# Shaping a nanobody against a NucA/NucB domain

The target is a NucA/NucB deoxyribonuclease domain-containing protein from Streptomyces.

Target sequence: MFVVDGSRTPKIAINDKSAIDAGHPFLLTAMRNSKDGYLNRELAGCGKSVWNGPQSCDEYPFASTFEGGIGAQTMGVPVAEQRTQFRDLGKFMSTNRMKRGDQFLVAVTNVRREHGIYIAG

Starting nanobody: EVQLVESGGGLVQPGRSLTLSCAASGFTVSSRRLGWYRQAPGKQRELVAAISDWRTYAADSVKGRFTISRDNAKNSIYLQMNSLRPEDTALYYCAARTVRGTPAPVYWGQGTQVTVSS

Computed backbone of the complex, before any changes:
Amino acid sequence: MFVVDGSRTPKIAINDKSAIDAGHPFLLTAMRNSKDGYLNRELAGCGKSVWNGPQSCDEYPFASTFEGGIGAQTMGVPVAEQRTQFRDLGKFMSTNRMKRGDQFLVAVTNVRREHGIYIAG
Amino acid sequence: EVQLVESGGGLVQPGRSLTLSCAASGFTVSSRRLGWYRQAPGKQRELVAAISDWRTYAADSVKGRFTISRDNAKNSIYLQMNSLRPEDTALYYCAARTVRGTPAPVYWGQGTQVTVSS
Repeated sequence: MFVVDGSRTPKIAINDKSAIDAGHPFLLTAMRNSKDGYLNRELAGCGKSVWNGPQSCDEYPFASTFEGGIGAQTMGVPVAEQRTQFRDLGKFMSTNRMKRGDQFLVAVTNVRREHGIYIAG
Repeated sequence: EVQLVESGGGLVQPGRSLTLSCAASGFTVSSRRLGWYRQAPGKQRELVAAISDWRTYAADSVKGRFTISRDNAKNSIYLQMNSLRPEDTALYYCAARTVRGTPAPVYWGQGTQVTVSS
């Protein structure tokens, strides 16, 4: 299980939780191919030609999964959060020896919804 | 109303070629991110090829064999599939998203079947 912690990456956790609540899958399938991951980012609208600002484009489902790409939900997040997420997901994949086609669950913690608004922390 | 209609699928022998077409209505293909996806029974849907305003992409599994193209006059995109293999057997879908803005709506076609068998 890969855990997205709202106390570590609050904006990413909000995007991920709201995407799952909206019906995006929480059982994801690893692609293990960084080139195809960049294609997923381009198709989602998160390509470098679109996002050059101080924020980074976050995607759910993740660009490194078969479920990512053109249908992903996106949100602008602080670059520092994106760096943390990239490192955390990379470590998860490496630690669990994830191969192409292996599935994993996503859980989001430290996010709550009050009066229709998502709050992380 | 936005529609994407795939055609050109069929039964072909290994090593042969097919061209898939995706005709769009309700929007112009020049202003969208478009891609071809495929799904075989029991497998995850996977990206095969994609096109944007300025470049094309192909998945590693089909690179050198499949080429995506766009014809703005016919408001269509195409997938040229060469050197077909049995593992290319799948239902092929086209999909579209706007070039600018997030989150933009995503549209899917119904799919066209490609079967590669003797």

All structures and binding effects described here are inferred by computation, not observed in experiments.

## CDR3 and the target's Ile70 loop

Step 1 applies L34N/R97H to the starting design, our first incumbent. Binder Leu34, in CDR1, only grazes target Leu43. Binder Arg97, in CDR3, rests against target Ala44 and Ile70 and hydrogen-bonds to the backbone of Ile70 and Ala72. The pair likely makes the nanobody a looser binder and is dropped. No reliable pose emerges, so the new contacts are unknown.

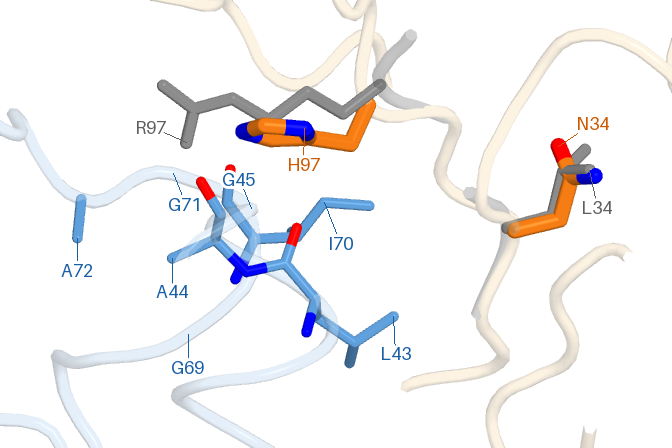
L34N/R97H overlaid on the incumbent's pose, with old side chains gray, new ones orange and target residues, including Leu43, Ile70 and Ala72, blue. Here and below, any dashes link polar atoms that lie close in one sampled model; the text goes by what most predictions agree on, which may be fewer bonds.

Step 2, A50V/R97S, changes the same arginine along with CDR2's Ala50, which sits against target Leu43. In silico, this should lower affinity. The pose is uncertain, but serine is probably too short to reach the backbone that arginine holds.

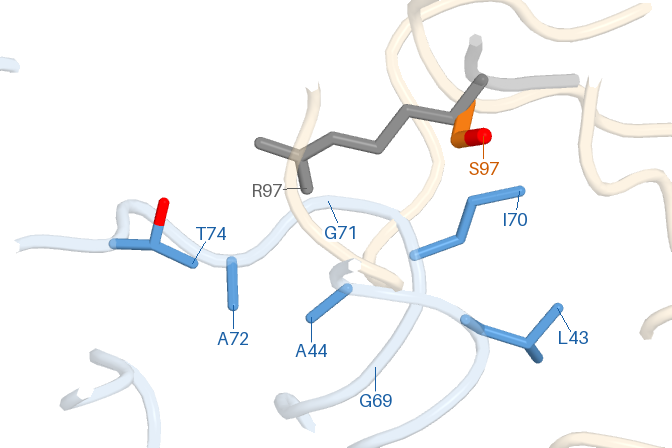
R97S overlaid near target Ala44, Ile70 and Ala72.

Step 3, A96I/R97Y, replaces binder Arg97 and its neighbor Ala96, which brushes target Ile70. The pair likely disfavors complex formation. Without a dependable pose, lost hydrogen bonds and added bulk are both plausible causes.

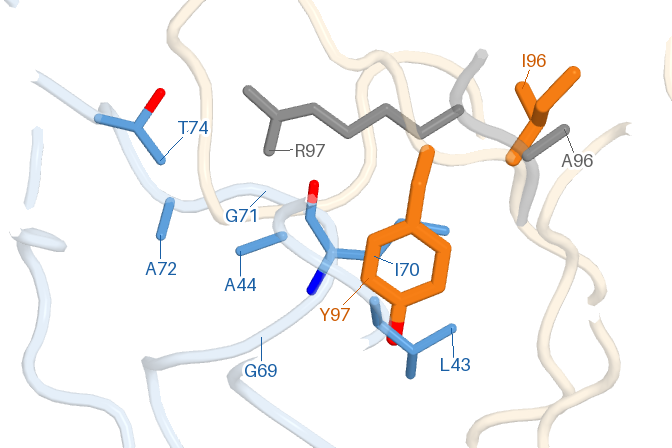
A96I/R97Y overlaid near target Leu43, Ile70 and Ala72.

Step 4, R33F/R97N, brings in binder Arg33, which hydrogen-bonds to the backbone of target Glu42 and lies against Leu43 and Gly45. Introducing these mutations is predicted to lower binding. The binder cannot be placed reliably, though a phenylalanine side chain could not donate that hydrogen bond.

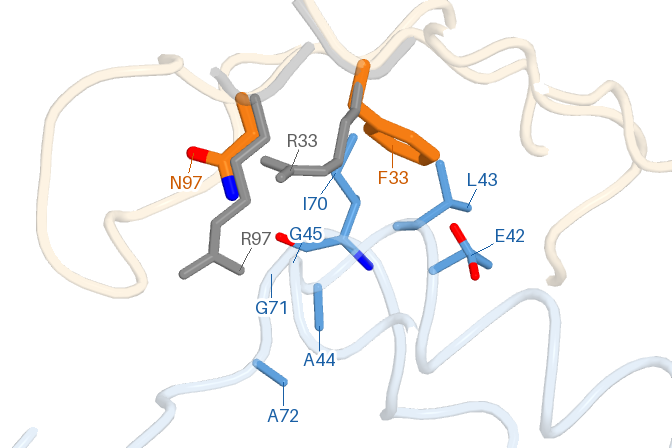
R33F/R97N overlaid near target Glu42, Leu43 and Ile70.

## CDR2 and the target helix

Step 5 is R55K/Y57Q/R97T. Besides Arg97, it replaces binder Arg55, salt-bridged to target Glu42, and binder Tyr57, which leans on target Leu39 and Glu42. The result is likely a looser binder, again with no settled pose. Every variant so far removes Arg97, which suggests that its backbone bonds matter, but none changes it alone.

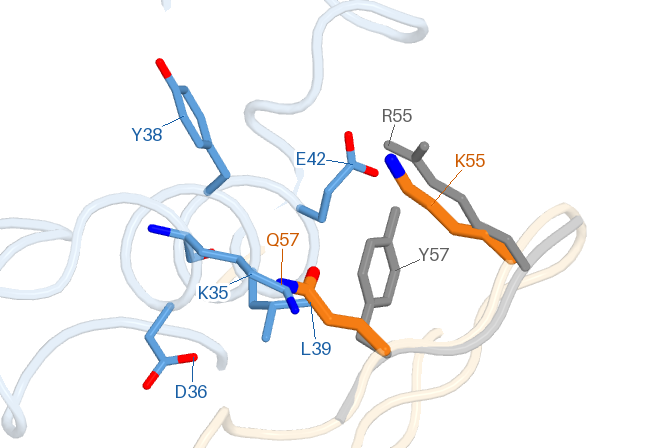
R55K/Y57Q overlaid near target Tyr38, Leu39 and Glu42.

Step 6, Y57R/P103N, replaces that same helix-facing tyrosine and CDR3's Pro103, which has no lasting target contact. In silico, the pair should raise affinity greatly, and this design becomes the incumbent.

Binder Arg57 still lies on target Leu39, while binder Asn103 hydrogen-bonds to both the backbone and side chain of target Thr74. Elsewhere, binder Arg33 gains a bond to the backbone of target Ala44. Binder Asp60 loses its salt bridge to target Lys35, but its backbone now bonds to target Asp36. The new anchor on the Thr74 strand is an attractive explanation, since an amide can both donate and accept hydrogen bonds, but the two mutations cannot be separated.

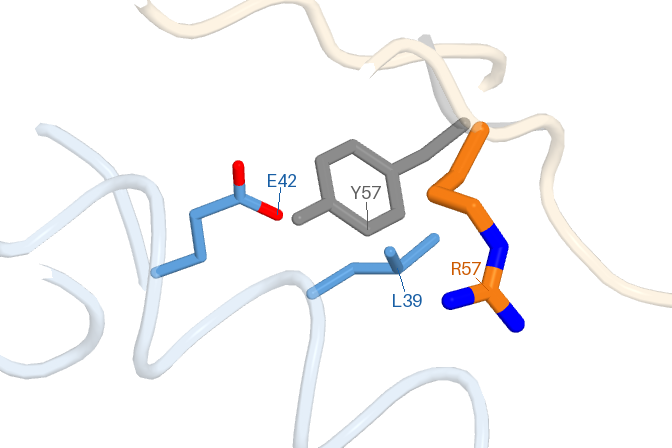
Y57R beside target Leu39 and Glu42.

## Small side chains near target Ile70 and Leu39

Step 7 is G35Y/A59V. Binder Gly35 lightly touches target Ile70, and binder Ala59 skims target Asp36 and Leu39. The pair likely disfavors complex formation strongly and is discarded. No trustworthy pose results. A light contact need not mean spare room, and these larger side chains may not fit.

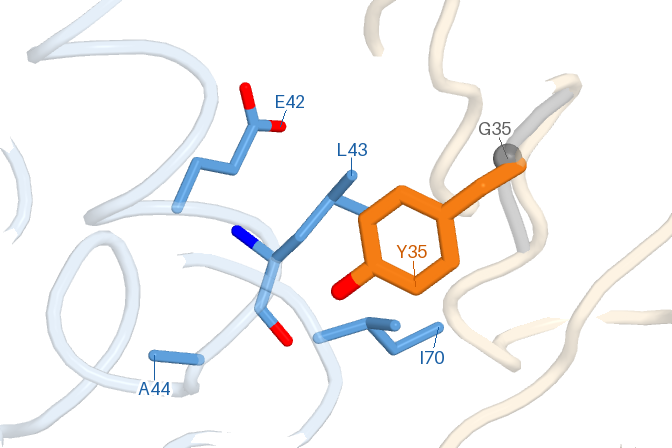
G35Y overlaid near target Leu43 and Ile70.

Step 8, L34V/G35Q/A96F, changes three binder residues that graze target Ile70, with Leu34 also brushing target Leu43. Introducing them is expected to lower binding sharply. The pose is unresolved, but crowding or a disturbed base for CDR1 and CDR3 could be responsible.

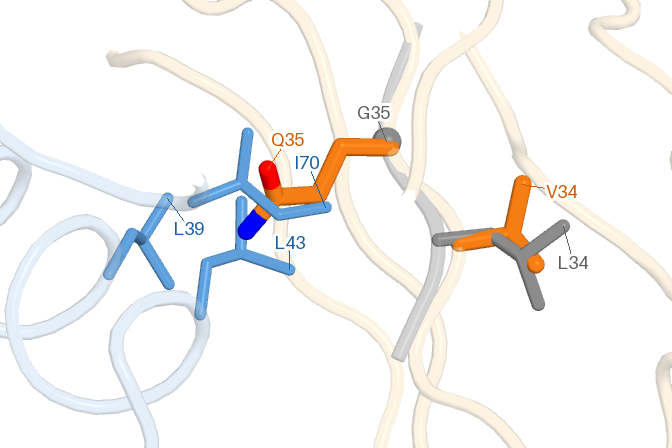
L34V/G35Q overlaid near target Leu39, Leu43 and Ile70.

Step 9, A59K/V106Y, revisits binder Ala59 and changes CDR3's Val106, which nestles against target Ile70. It likely makes a far looser binder than the incumbent. No clear pose is found. Tyrosine may be too large for valine's place, and lysine could bring a positive charge near target Lys35.

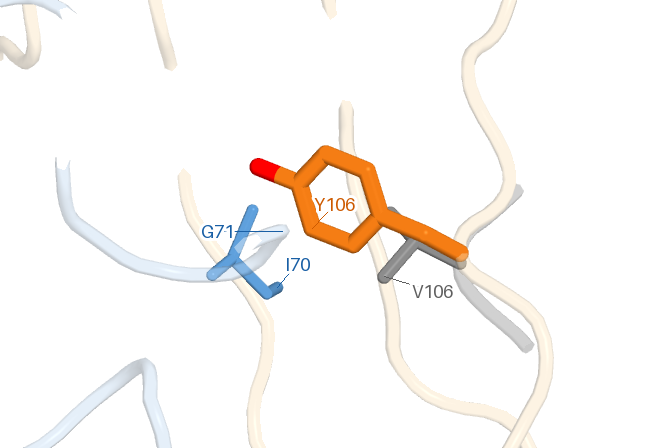
V106Y overlaid near target Ile70 and Gly71.

Step 10 is D53L/A95L. Binder Asp53 has no persistent target contact, whereas binder Ala95 sits directly against target Ile70. In silico, the pair should lower affinity substantially. The new contacts are uncertain, but leucine may overfill a space suited to a methyl group, even beside a hydrophobic partner.

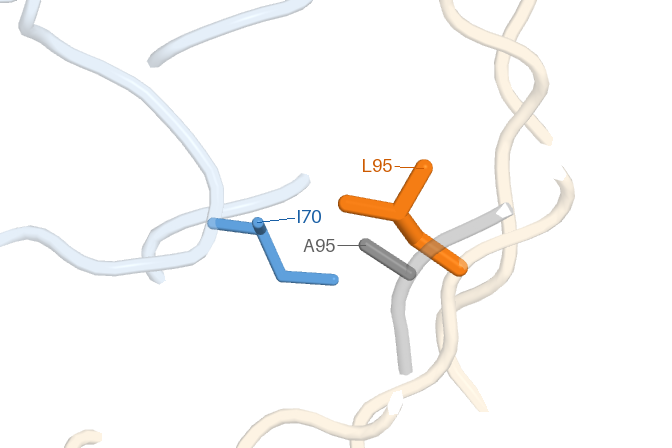
A95L beside target Ile70.

## Between the target's helix and loop

Step 11 is R55H/A59L/R97W. In this incumbent, Arg55 no longer holds the target steadily, Ala59 skims the target helix, and Arg97 touches target Ile70 while bonding to the backbone of Ala44, Ile70 and Ala72. The combination likely disfavors complex formation strongly. It yields no reliable pose, and a rigid tryptophan probably cannot reproduce arginine's spread of hydrogen bonds.

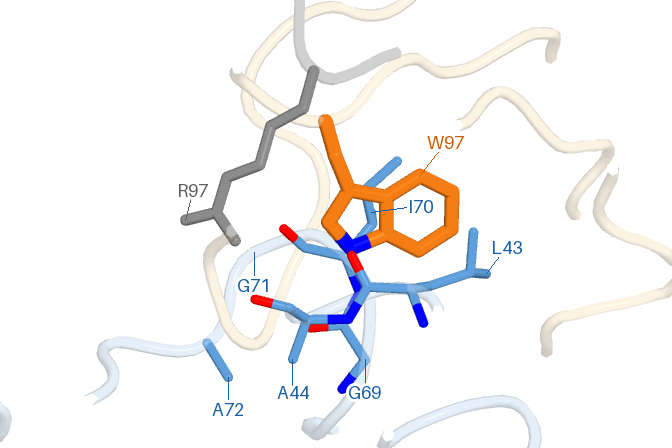
R97W overlaid near target Ala44, Ile70 and Ala72.

Step 12, R33M/R55H, changes binder Arg55 again together with Arg33, which now bonds to the backbone of target Leu43 and Ala44 and rests on Leu43 and Gly45. Introducing the pair is predicted to lower binding greatly, so the incumbent stays.

Binder Met33 keeps the packing but loses the hydrogen bonds. Binder His55 only brushes target Glu42 and Ser49, and binder Asp60 settles against target Lys35. The end of a helix exposes backbone carbonyls, so losing a donor there is a plausible cause, although R55H may contribute.

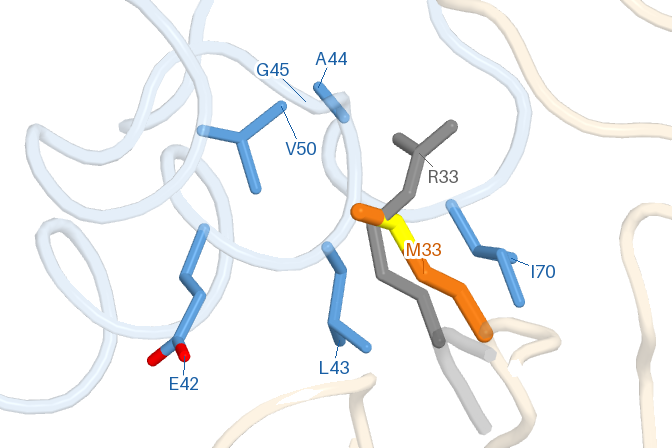
R33M beside target Leu43, Ala44 and Gly45.

Step 13, D53N/V106A, alters the binder's noncontacting Asp53 and its Val106, which lies on target Ile70. The nanobody likely becomes a much looser binder, with no dependable pose. Both larger and smaller replacements for Val106 have now fared poorly, hinting at a snug fit, though each came with another mutation.

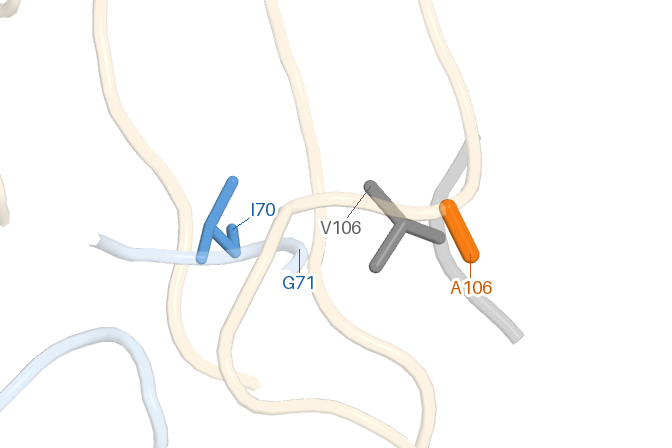
V106A overlaid near target Ile70 and Gly71.

Step 14, R33N/T98D, replaces binder Arg33, with its bonds to the target helix end, and CDR3's Thr98, which has no stable contact. The pair likely favors complex formation and is carried into the new incumbent.

Binder Asn33 bonds to the backbone of target Glu42 and Leu43 and still touches Leu43, while binder Asp98 finds no steady partner. Binder Tyr37 gains a bond to the backbone of target Ile70, and binder Ser52 loses one to target Glu42. Set beside the methionine and phenylalanine variants, this suggests that position 33 needs a hydrogen-bond donor more than length or charge. An indirect effect of T98D remains possible.

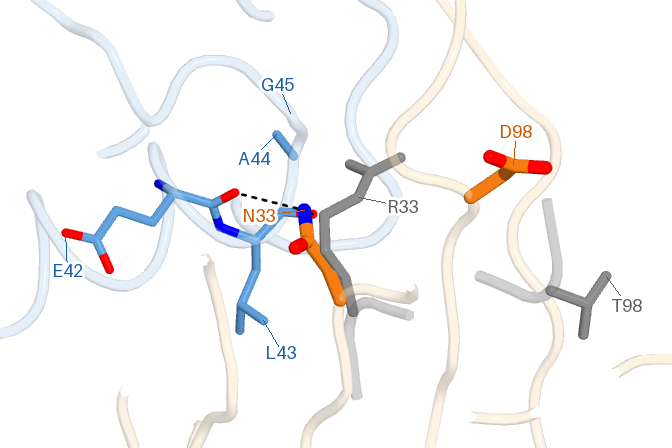
R33N/T98D with target Glu42, Leu43, Ala44 and Gly45.

## The rim of the interface

Step 15, T56I/T102P, changes threonines in CDR2 and CDR3, neither in steady contact with the target in the incumbent. In silico, it should lower affinity greatly, and it is dropped. The binder adopts a different pose, in which its Pro102 grazes target Phe66 and Arg100 and its Ile56 makes no lasting contact. Proline restricts the backbone and may reshape CDR3, but the contacts alone do not explain the loss.

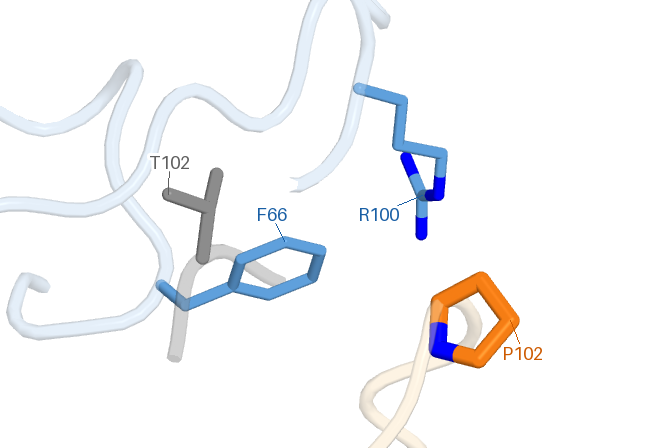
T102P near target Phe66 and Arg100, with the old binder laid onto the new pose.

Step 16 is R32Y/S52A/V99S. Binder Ser52 lightly touches target Glu42, while binder Arg32 and Val99 have no steady target partners. Introducing the trio is predicted to raise binding, and it joins the incumbent.

Binder Ala52 now fits against target Glu42 and Leu43, whereas binder Tyr32 and Ser99 remain without stable contacts. Binder Asp53 ends up near the like-charged target Glu42. Removing the hydroxyl at position 52 may allow closer packing that outweighs this repulsion, though no variant isolates it.

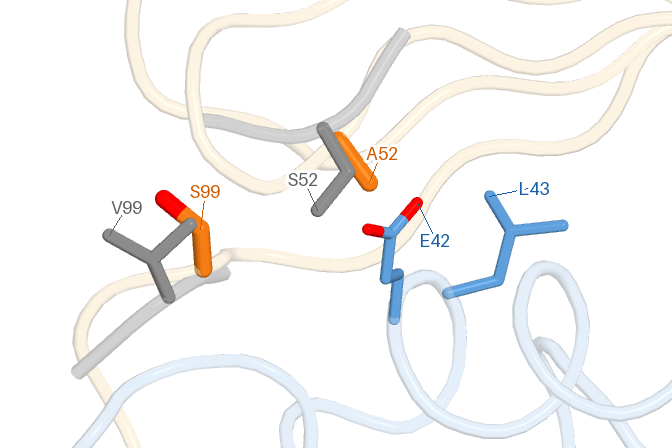
S52A/V99S with target Glu42 and Leu43.

## The whole interface

The best design carries R32Y/R33N/S52A/Y57R/T98D/V99S/P103N and is predicted to bind far better than the start.

Final sequence: EVQLVESGGGLVQPGRSLTLSCAASGFTVSSYNLGWYRQAPGKQRELVAAIADWRTRAADSVKGRFTISRDNAKNSIYLQMNSLRPEDTALYYCAARDSRGTNAPVYWGQGTQVTVSS

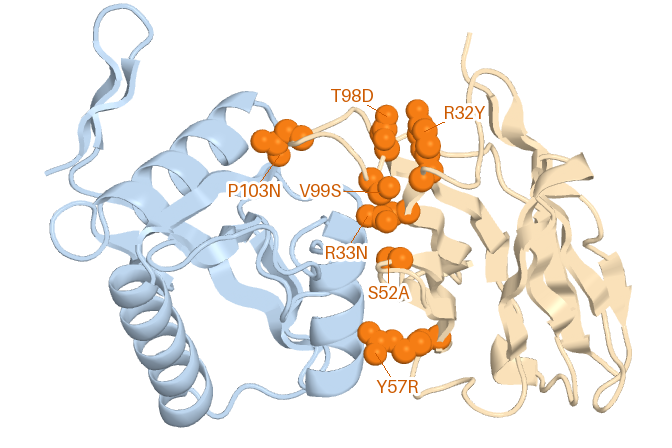
The final complex, with the target pale blue, the binder pale orange and side chains that differ from the start as orange spheres.

The predictions favor close packing around two hydrophobic spots on the target. Binder Tyr37, Ala95, Arg97, Val106 and Trp108 surround target Ile70, while binder Leu47, Ala50, Ala52 and Arg57 cover the target helix at Leu39 and Leu43. In the final model, Arg57 also forms a salt bridge with target Glu42. The framework's Gln44 and Glu46, never varied here, lie against target Phe66, with Glu46 pairing with target Arg100.

They also favor side chains that hydrogen-bond to the target's backbone: a donor such as asparagine at binder position 33, arginine at 97 and asparagine at 103. They argue against replacing Arg97, resizing Val106, putting proline at 102 or enlarging the small binder residues at 35, 50, 59, 95 and 96. Because every step combines mutations, each of these preferences is an inference from the overall pattern.